Engineer: The target is a DUF3850 domain-containing protein from Acetobacter: MEHPSRREGVRHKLKIKPSYFAALKRGEKTCEIRLNDRDYRVGDVLDFAPIRDDGTYTGEVATYGVSHVLKDFEGLAEGYVALSLR

The starting antibody Fv is: VH: QVQLVQSGGGVVQPRRSLRLSCAASGFTLSKTALHWVRQAPGKGLEWVAVINWVWDVIYYADSVKGRFTVSRDNSKNTLYLQMNSLRAEDTSVYYCARGRYIFRIGGHVDSFFETWGQGTLVTVSS VL: QPVLTQPPSASGSPGQRVTISCSGSSSKIGLIRINWYQQLPGTAPKLLIYSNNKRPSGVPDRFSGSKSGTSASLAISGLQSEDEAVYYCAASENSDSDYIVFGGGTKLTVL

Predicted complex (target, then binder):
């Protein structure tokens, strides 16, 4: 299967808990920790869509840029990255 | 009660077209990810396509890319698979399936198919 | 892309316990949750286990799932003739991916 958009300026479509989404929108949440199975890089864009426990989307979307990637850090579990959002 | 009821299918000659339907009840089609999965006779499951409404993004397996098109009719709460330029290797039972999700600690989402349609046989033969 | 490998067949007698393995080829599979589907002859697949070890409502507790590293197992205790089916493991390609990868399936025969 082909995975588009895995290079410079890649747009990632991510699901998020509605409570975390609300915190993003309020400017309270500015960091995202994720398994780096998508090879996140500075300049990538994250499109978040909140999804309820029953698998339905709220219909909202918010977009944030990746300004920094922290990886291979002792305080992170193996394979995880911390993404700074702008 | 969540249900996916399939229709369409049948015997069709190579290079012809066929449209499969998958009607949803008990949930809003326009708010969920829906998949097509197929199974050739005597073979395993093969993922075919997914449509995710929020992003207007549709992904296809390489084996059908350019020949198959997924679409929807929100007024009928129905998903479609338009199959063009059919080949013998497209002979399969076609299933539609509703993607469901569970959040993991740390916000990640695991996906699975909780609800499946009953399947529709497509036979492509001369 | 992760590849999920299952033995093509398994067998057991009524009342016995059988296990069906599912091995991932990618180092990432150790972090991705495994689902199991049961396909009875002539029917659509049915969700049996999700998120490695959770049972949906209506699935008997004699079905159980486990995962260690990149290897997952489905266990069926108290084997019954109606358990004769093909069992598929499945996982998301990546976290948050809508794309699902299936194992090749294991045909369980009840002797």
């Amino acid at each position: 299967m082909e995975h588009p958009s895995r290079r410079e300026g890649v747009r990632h479509k991510l699901k998020i808990k509605p409570s975390y989404f609300a915190a993003l929108k309020r400017g309270e949440k500015t960091c995202e920790i994720r398994l780096n199975d998508r090879d996140y890089r500075v300049g990538d864009v994250l499109d978040f869509a909140p999804i309820r426990d029953d698998g339905t989307y709220t219909g909202e979307v918010a977009t944030y840029g990746v300004s920094h990637v922290l990886k291979d850090f002792e305080g992170l579990a193996e394979g995880y990255v911390a993404l700074s959002l702008r | 009660q969540v249900q996916l009821v399939q229709s369409g299918g049948g015997v069709v000659q190579p290079r012809r077209s066929l449209r499969l339907s998958c009607a949803a009840s008990g949930f809003t089609l326009s708010k969920t990810a829906l998949h097509w999965v197929r199974q050739a006779p005597g073979k395993g499951l093969e993922w075919v396509a997914v449509i995710n409404w929020v992003w207007d993004v549709i992904y296809y397996a390489d084996s059908v890319k350019g020949r198959f098109t997924v679409s929807r009719d929100n007024s009928k709460n129905t998903l479609y698979l338009q199959m063009n330029s059919l080949r013998a290797e497209d002979t399969s039972v076609y299933y539609c399936a509703r993607g469901r999700y569970i959040f993991r600690i740390g916000g990640h989402v695991d996906s699975f198919f909780e609800t499946w349609g009953q399947g529709t046989l497509v036979t492509v033969s001369s | 892309q992760p590849v999920l490998t299952q033995p093509p067949s398994a067998s057991g007698s009524p009342g016995q316990r059988v296990t069906i393995s599912c091995s991932g080829s990618s180092s990432k599979i150790g972090l991705i949750r495994i689902n199991w589907y049961q396909q009875l002859p002539g029917t659509a697949p049915k969700l049996l286990i999700y998120s490695n070890n959770k049972r949906p409502s209506g699935v008997p507790d004699r079905f159980s799932g486990s995962k260690s590293g990149t290897s997952a197992s489905l266990a069926i205790s108290g084997l019954q003739s109606e358990d004769e089916a093909v069992y598929y493991c499945a996982a998301s390609e990546n976290s948050d991916s809508d794309y699902i990868v299936f194992g090749g399936g294991t045909k369980l025969t009840v002797l």

How does it sit?

Analyst: All structures and binding effects here are predictions, not experimental findings. Numbering is sequential along each chain, and binder residues carry VH or VL. CDR-H2 lies against target K13, A49 and Y57, while CDR-H3 covers K15 to K17, I51 and L35. In CDR-L3, VL D96 and D98 pair with target R34 and K15. Each step is compared with the reference, the best design so far.

Engineer: VH Y101 touches target K15, I51 and G55, while VH G107 grazes the surface. Are VH Y101T and G107Y worth making?

Analyst: Not for binding; no change is expected. Threonine keeps only I51 and the new tyrosine reaches target I33, so losses and gains may cancel.

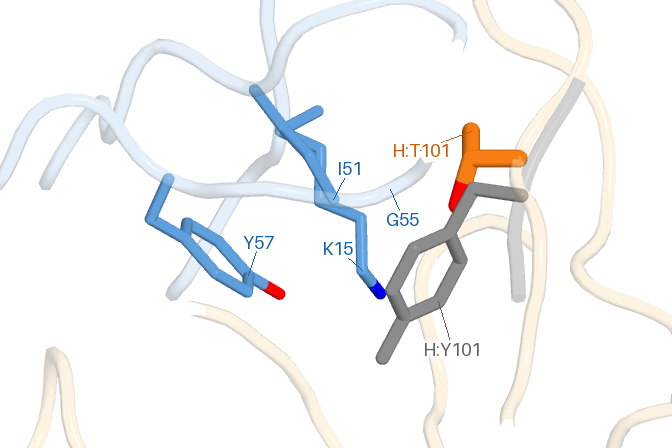
VH Y101T, with the old side chain gray, the new one orange, and target K15, I51, G55 and Y57 blue. These views use one predicted model apiece and draw its polar contacts as dashes; the text counts only contacts that most of the models share.

Engineer: VH V109 rests against target K15. Does VH V109R leave binding unchanged?

Analyst: No, predicted binding goes down. The arginine cannot be placed reliably, but a long, positive side chain plausibly fits poorly beside lysine.

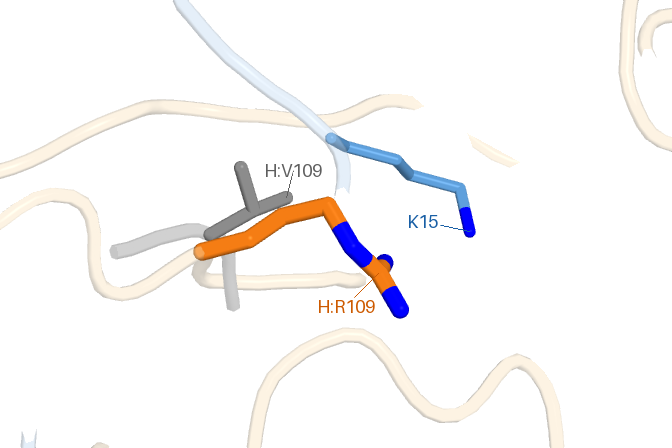
VH V109R beside target K15.

Engineer: Do VH Y101F, at that same tyrosine, and VL Y99R, which starts without lasting contact, weaken binding?

Analyst: No, the variant is predicted to bind just as well. Phenylalanine keeps the tyrosine's partners, suggesting the hydroxyl is dispensable, and the arginine stays unengaged.

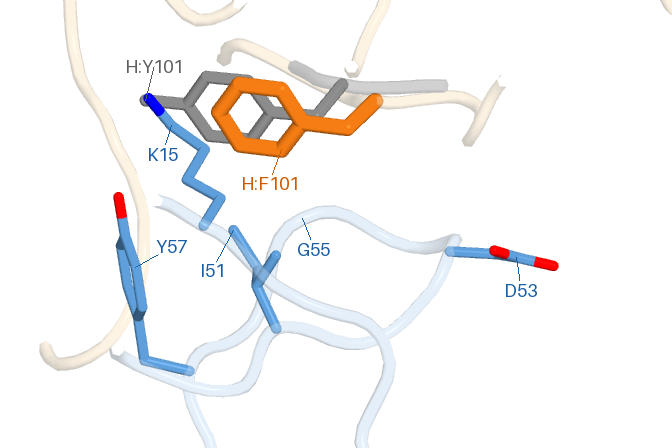
VH Y101F with target K15, I51 and G55.

Engineer: VL D96 hydrogen-bonds to target K15's backbone and pairs with R34. Is VL D96Q worthwhile?

Analyst: No change in binding is expected. Glutamine loses the salt bridge but keeps the backbone bonds, which may matter more than charge.

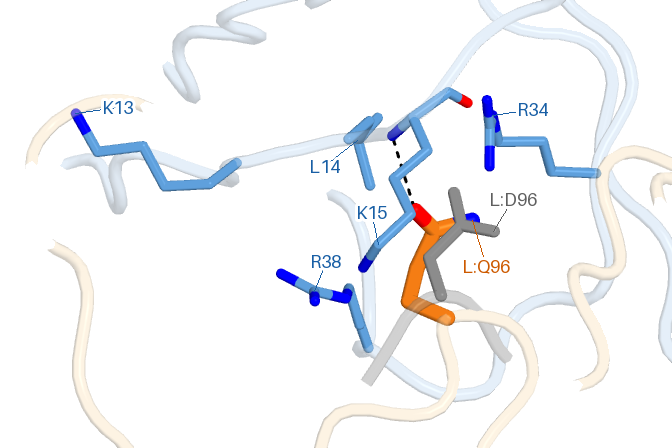
VL D96Q with target L14, K15, R34 and R38.

Engineer: VL S95 hydrogen-bonds to target D37 and R38. Is binding unchanged with VL S95D?

Analyst: Yes, in the prediction. Aspartate trades those bonds for salt bridges to target R34 and R38, apparently an even exchange.

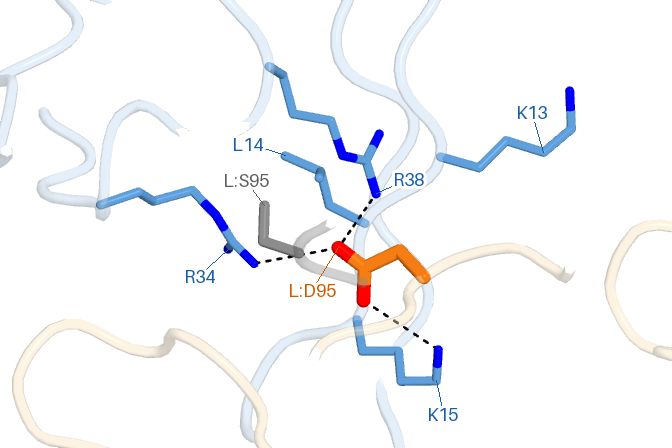
VL S95D near target R34 and R38, with the old binder laid onto the new pose.

Engineer: VH R98 only brushes target D54 and T56. Does VH R98W bind less well?

Analyst: No, just as well, as modelled. Tryptophan merely skims D54, so the position seems peripheral.

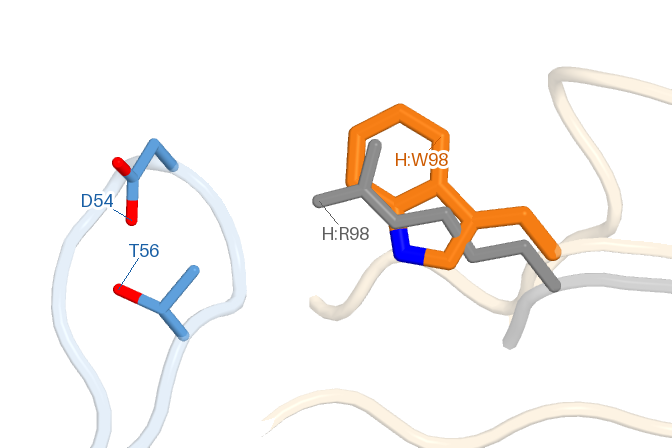
VH R98W with target D54 and T56.

Engineer: VH V57 touches target K13, and VH Y101 still meets K15, I51 and G55. Are VH V57E and Y101V worth it?

Analyst: Probably, yes. A gain is predicted, and this becomes the reference. Glutamate forms a salt bridge with K13, while valine keeps I51 and bonds backbone to backbone with target D53. Either edit could be responsible.

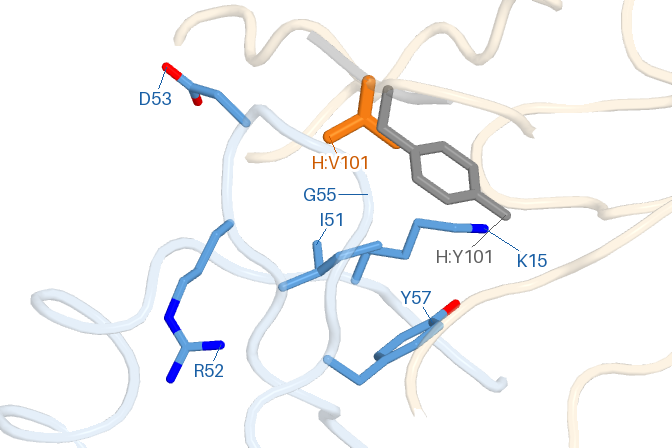
VH Y101V with target K15, I51, D53 and G55.

Engineer: VH G107 grazes target K15 and R34, and VL L31 contacts L35 and D37. Do VH G107P and VL L31W leave binding unchanged?

Analyst: Yes, computed binding holds steady. Proline meets R34, while tryptophan keeps only L35, so its bulk seems to add little.

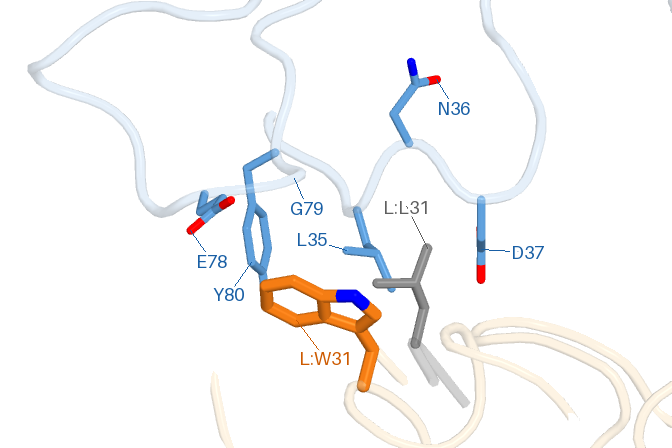
VL L31W with target L35, D37 and Y80.

Engineer: VH W55 spans target K13, D47, F48, A49 and V61, and VH R100 bonds to D53's backbone. Do VH W55G and R100V weaken binding?

Analyst: Yes, weaker binding is predicted. Glycine leaves that patch uncovered, and valine cannot make arginine's side-chain hydrogen bond. Both losses may contribute.

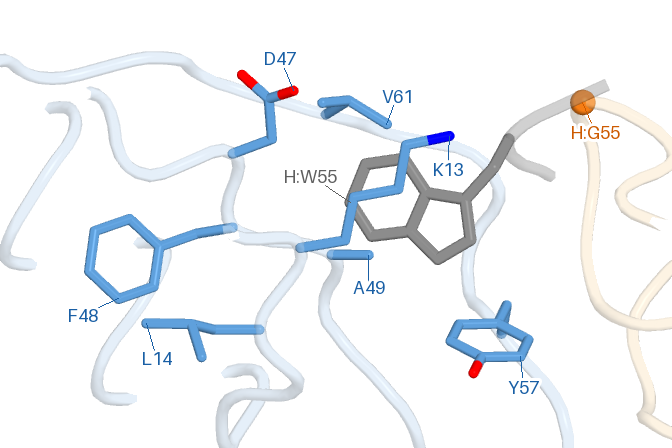
VH W55G with target K13, D47, F48, A49 and V61.

Engineer: VH I105 has no stable partner, and VH G106 skims target E32 to R34. Are VH I105M and G106D worthwhile?

Analyst: Not for binding; no change is expected. Methionine stays free, and aspartate hydrogen-bonds to target Y80, perhaps only repaying the cost of shedding water.

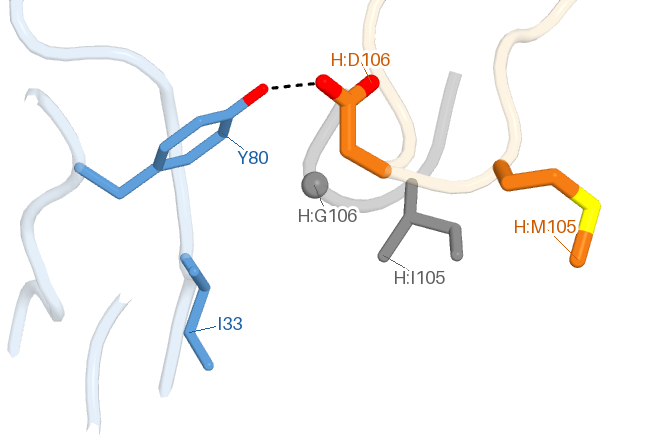
VH G106D and I105M with target I33 and Y80.

Engineer: VH W53 makes no lasting contact either. Does VH W53P leave binding unchanged?

Analyst: No, predicted binding goes up, and the edit joins the reference. Proline settles against target Y57, and VH H108 regains its contact with R34 and its bond to L35's backbone. The rigid ring may hold CDR-H2 in a suitable shape.

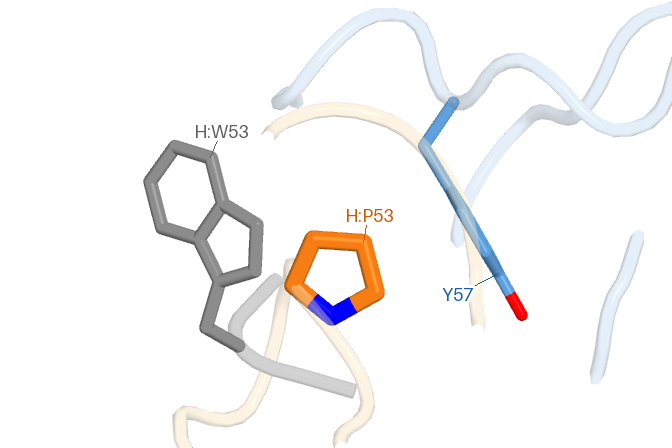
VH W53P beside target Y57.

Engineer: VH V54 touches target A49 and Y57. Does VH V54I bind less well?

Analyst: No, equally well by prediction. Isoleucine keeps both and adds target G59, probably too little extra surface to matter.

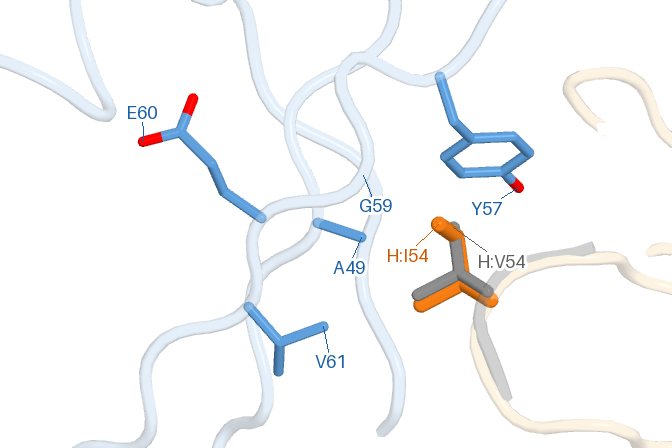
VH V54I with target A49, Y57 and G59.

Engineer: VH R104 hydrogen-bonds to target Y80, and VH V109 still meets K15. Are VH R104D and V109A worth making?

Analyst: No binding change is expected. Both contacts survive. Tyrosine's hydroxyl can partner either charge, and alanine apparently fits beside K15 where arginine does not.

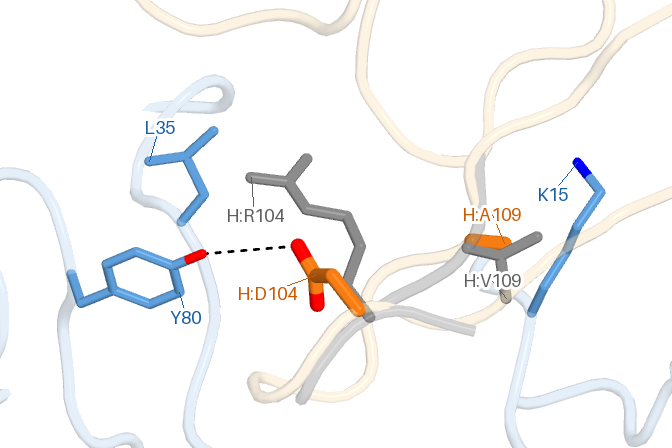
VH R104D and V109A with target K15, L35 and Y80.

Engineer: VH F103 lies on target I16, K17, I51 and D53, while VL S97 brushes K15 and R38. Is binding unchanged with VH F103L and VL S97K?

Analyst: No, it is predicted to fall. Leucine swaps D53 for K15, the new lysine finds no partner, and VH H108 loses its bond to target L35. Positive charge near K15 and R38 may be unfavorable, though neither edit is isolated.

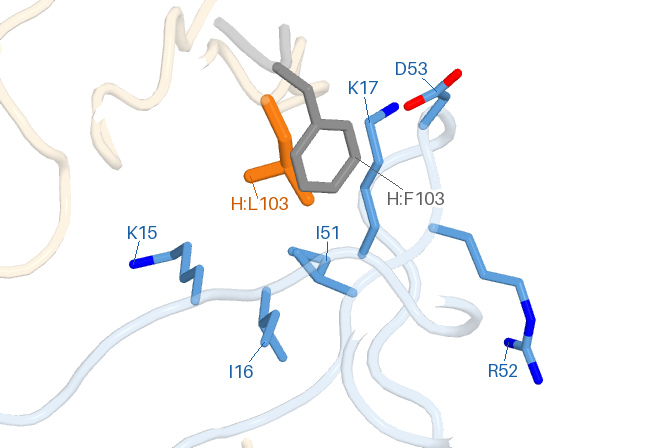
VH F103L with target K15, I16, K17 and I51.

Engineer: Take that phenylalanine again, plus VL L31, which touches target L35. Do VH F103I and VL L31Y weaken binding?

Analyst: No, the variant is predicted to bind better and becomes the reference. Tyrosine keeps L35, adds target Y80 and hydrogen-bonds to E78's backbone. Isoleucine touches the same residues as leucine, which hints that tyrosine helps, but isoleucine's shape could matter too.

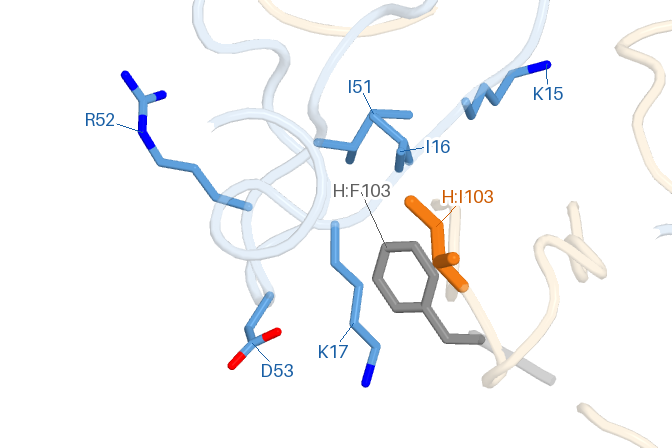
VH F103I with target K15, I16, K17 and I51.

Engineer: VL D96 now pairs with target K15 and R34 and bonds to K15's backbone. VL D98 also pairs with K15. Are VL D96G and D98Y worth it?

Analyst: Probably not; binding is predicted to fall sharply. All those interactions vanish. Since glutamine is tolerated at VL 96, the likely cost is the lost hydrogen bonding, the charge of VL D98, or both acids going together.

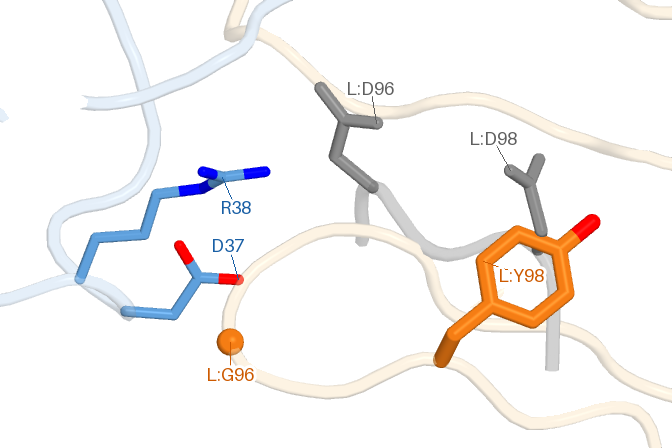
VL D96G and D98Y near target D37 and R38, with the old binder laid onto the new pose.

Engineer: VH P53 rests on target Y57, and VH I105 remains unengaged. Do VH P53S and I105F leave binding unchanged?

Analyst: No, modelled binding goes down. Serine hardly reaches Y57, and phenylalanine finds no steady partner. That fits a role for proline, although the two edits cannot be separated.

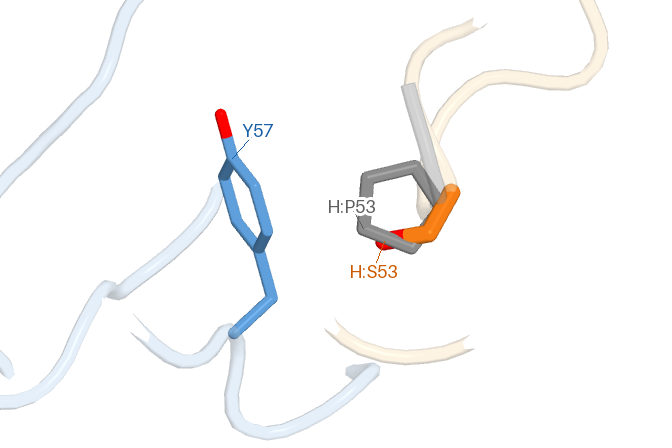
VH P53S beside target Y57.

Engineer: Which design comes out best?

Analyst: The one carrying VH W53P, V57E, Y101V and F103I with VL L31Y. It is predicted to bind far better than the start, with moderate confidence in the interface. Its sequence is: VH: QVQLVQSGGGVVQPRRSLRLSCAASGFTLSKTALHWVRQAPGKGLEWVAVINPVWDEIYYADSVKGRFTVSRDNSKNTLYLQMNSLRAEDTSVYYCARGRVIIRIGGHVDSFFETWGQGTLVTVSS VL: QPVLTQPPSASGSPGQRVTISCSGSSSKIGYIRINWYQQLPGTAPKLLIYSNNKRPSGVPDRFSGSKSGTSASLAISGLQSEDEAVYYCAASENSDSDYIVFGGGTKLTVL

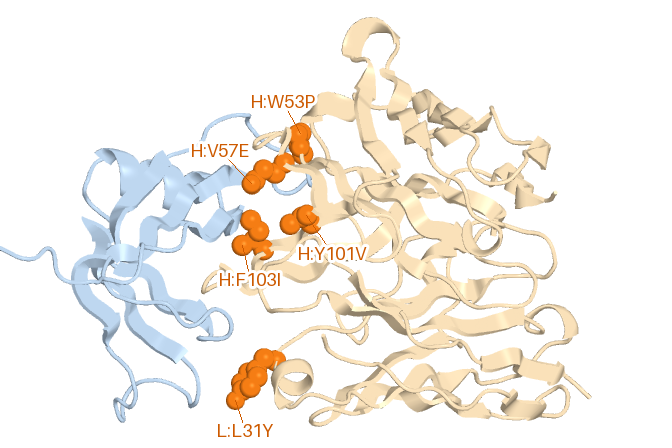
The final complex, with the target pale blue, the binder pale orange and the changed side chains as orange spheres.

Engineer: What does this target want from a binder?

Analyst: The predictions favor acids facing its basic strand residues: VH E57 at target K13, and VL D96 and D98 around K15 and R34, with VL 96 able to hydrogen-bond to the backbone. They favor proline at VH 53 against target Y57, a broad aromatic at VH 55 over K13 and A49, branched hydrophobics at VH 101 and 103 around I51, and tyrosine at VL 31 by L35, E78 and Y80. Several of these preferences rest on paired edits.

They argue against arginine at VH 109 and, less certainly, lysine at VL 97 or glycine at VH 55. Above all, they disfavor removing VL D96 and D98 together.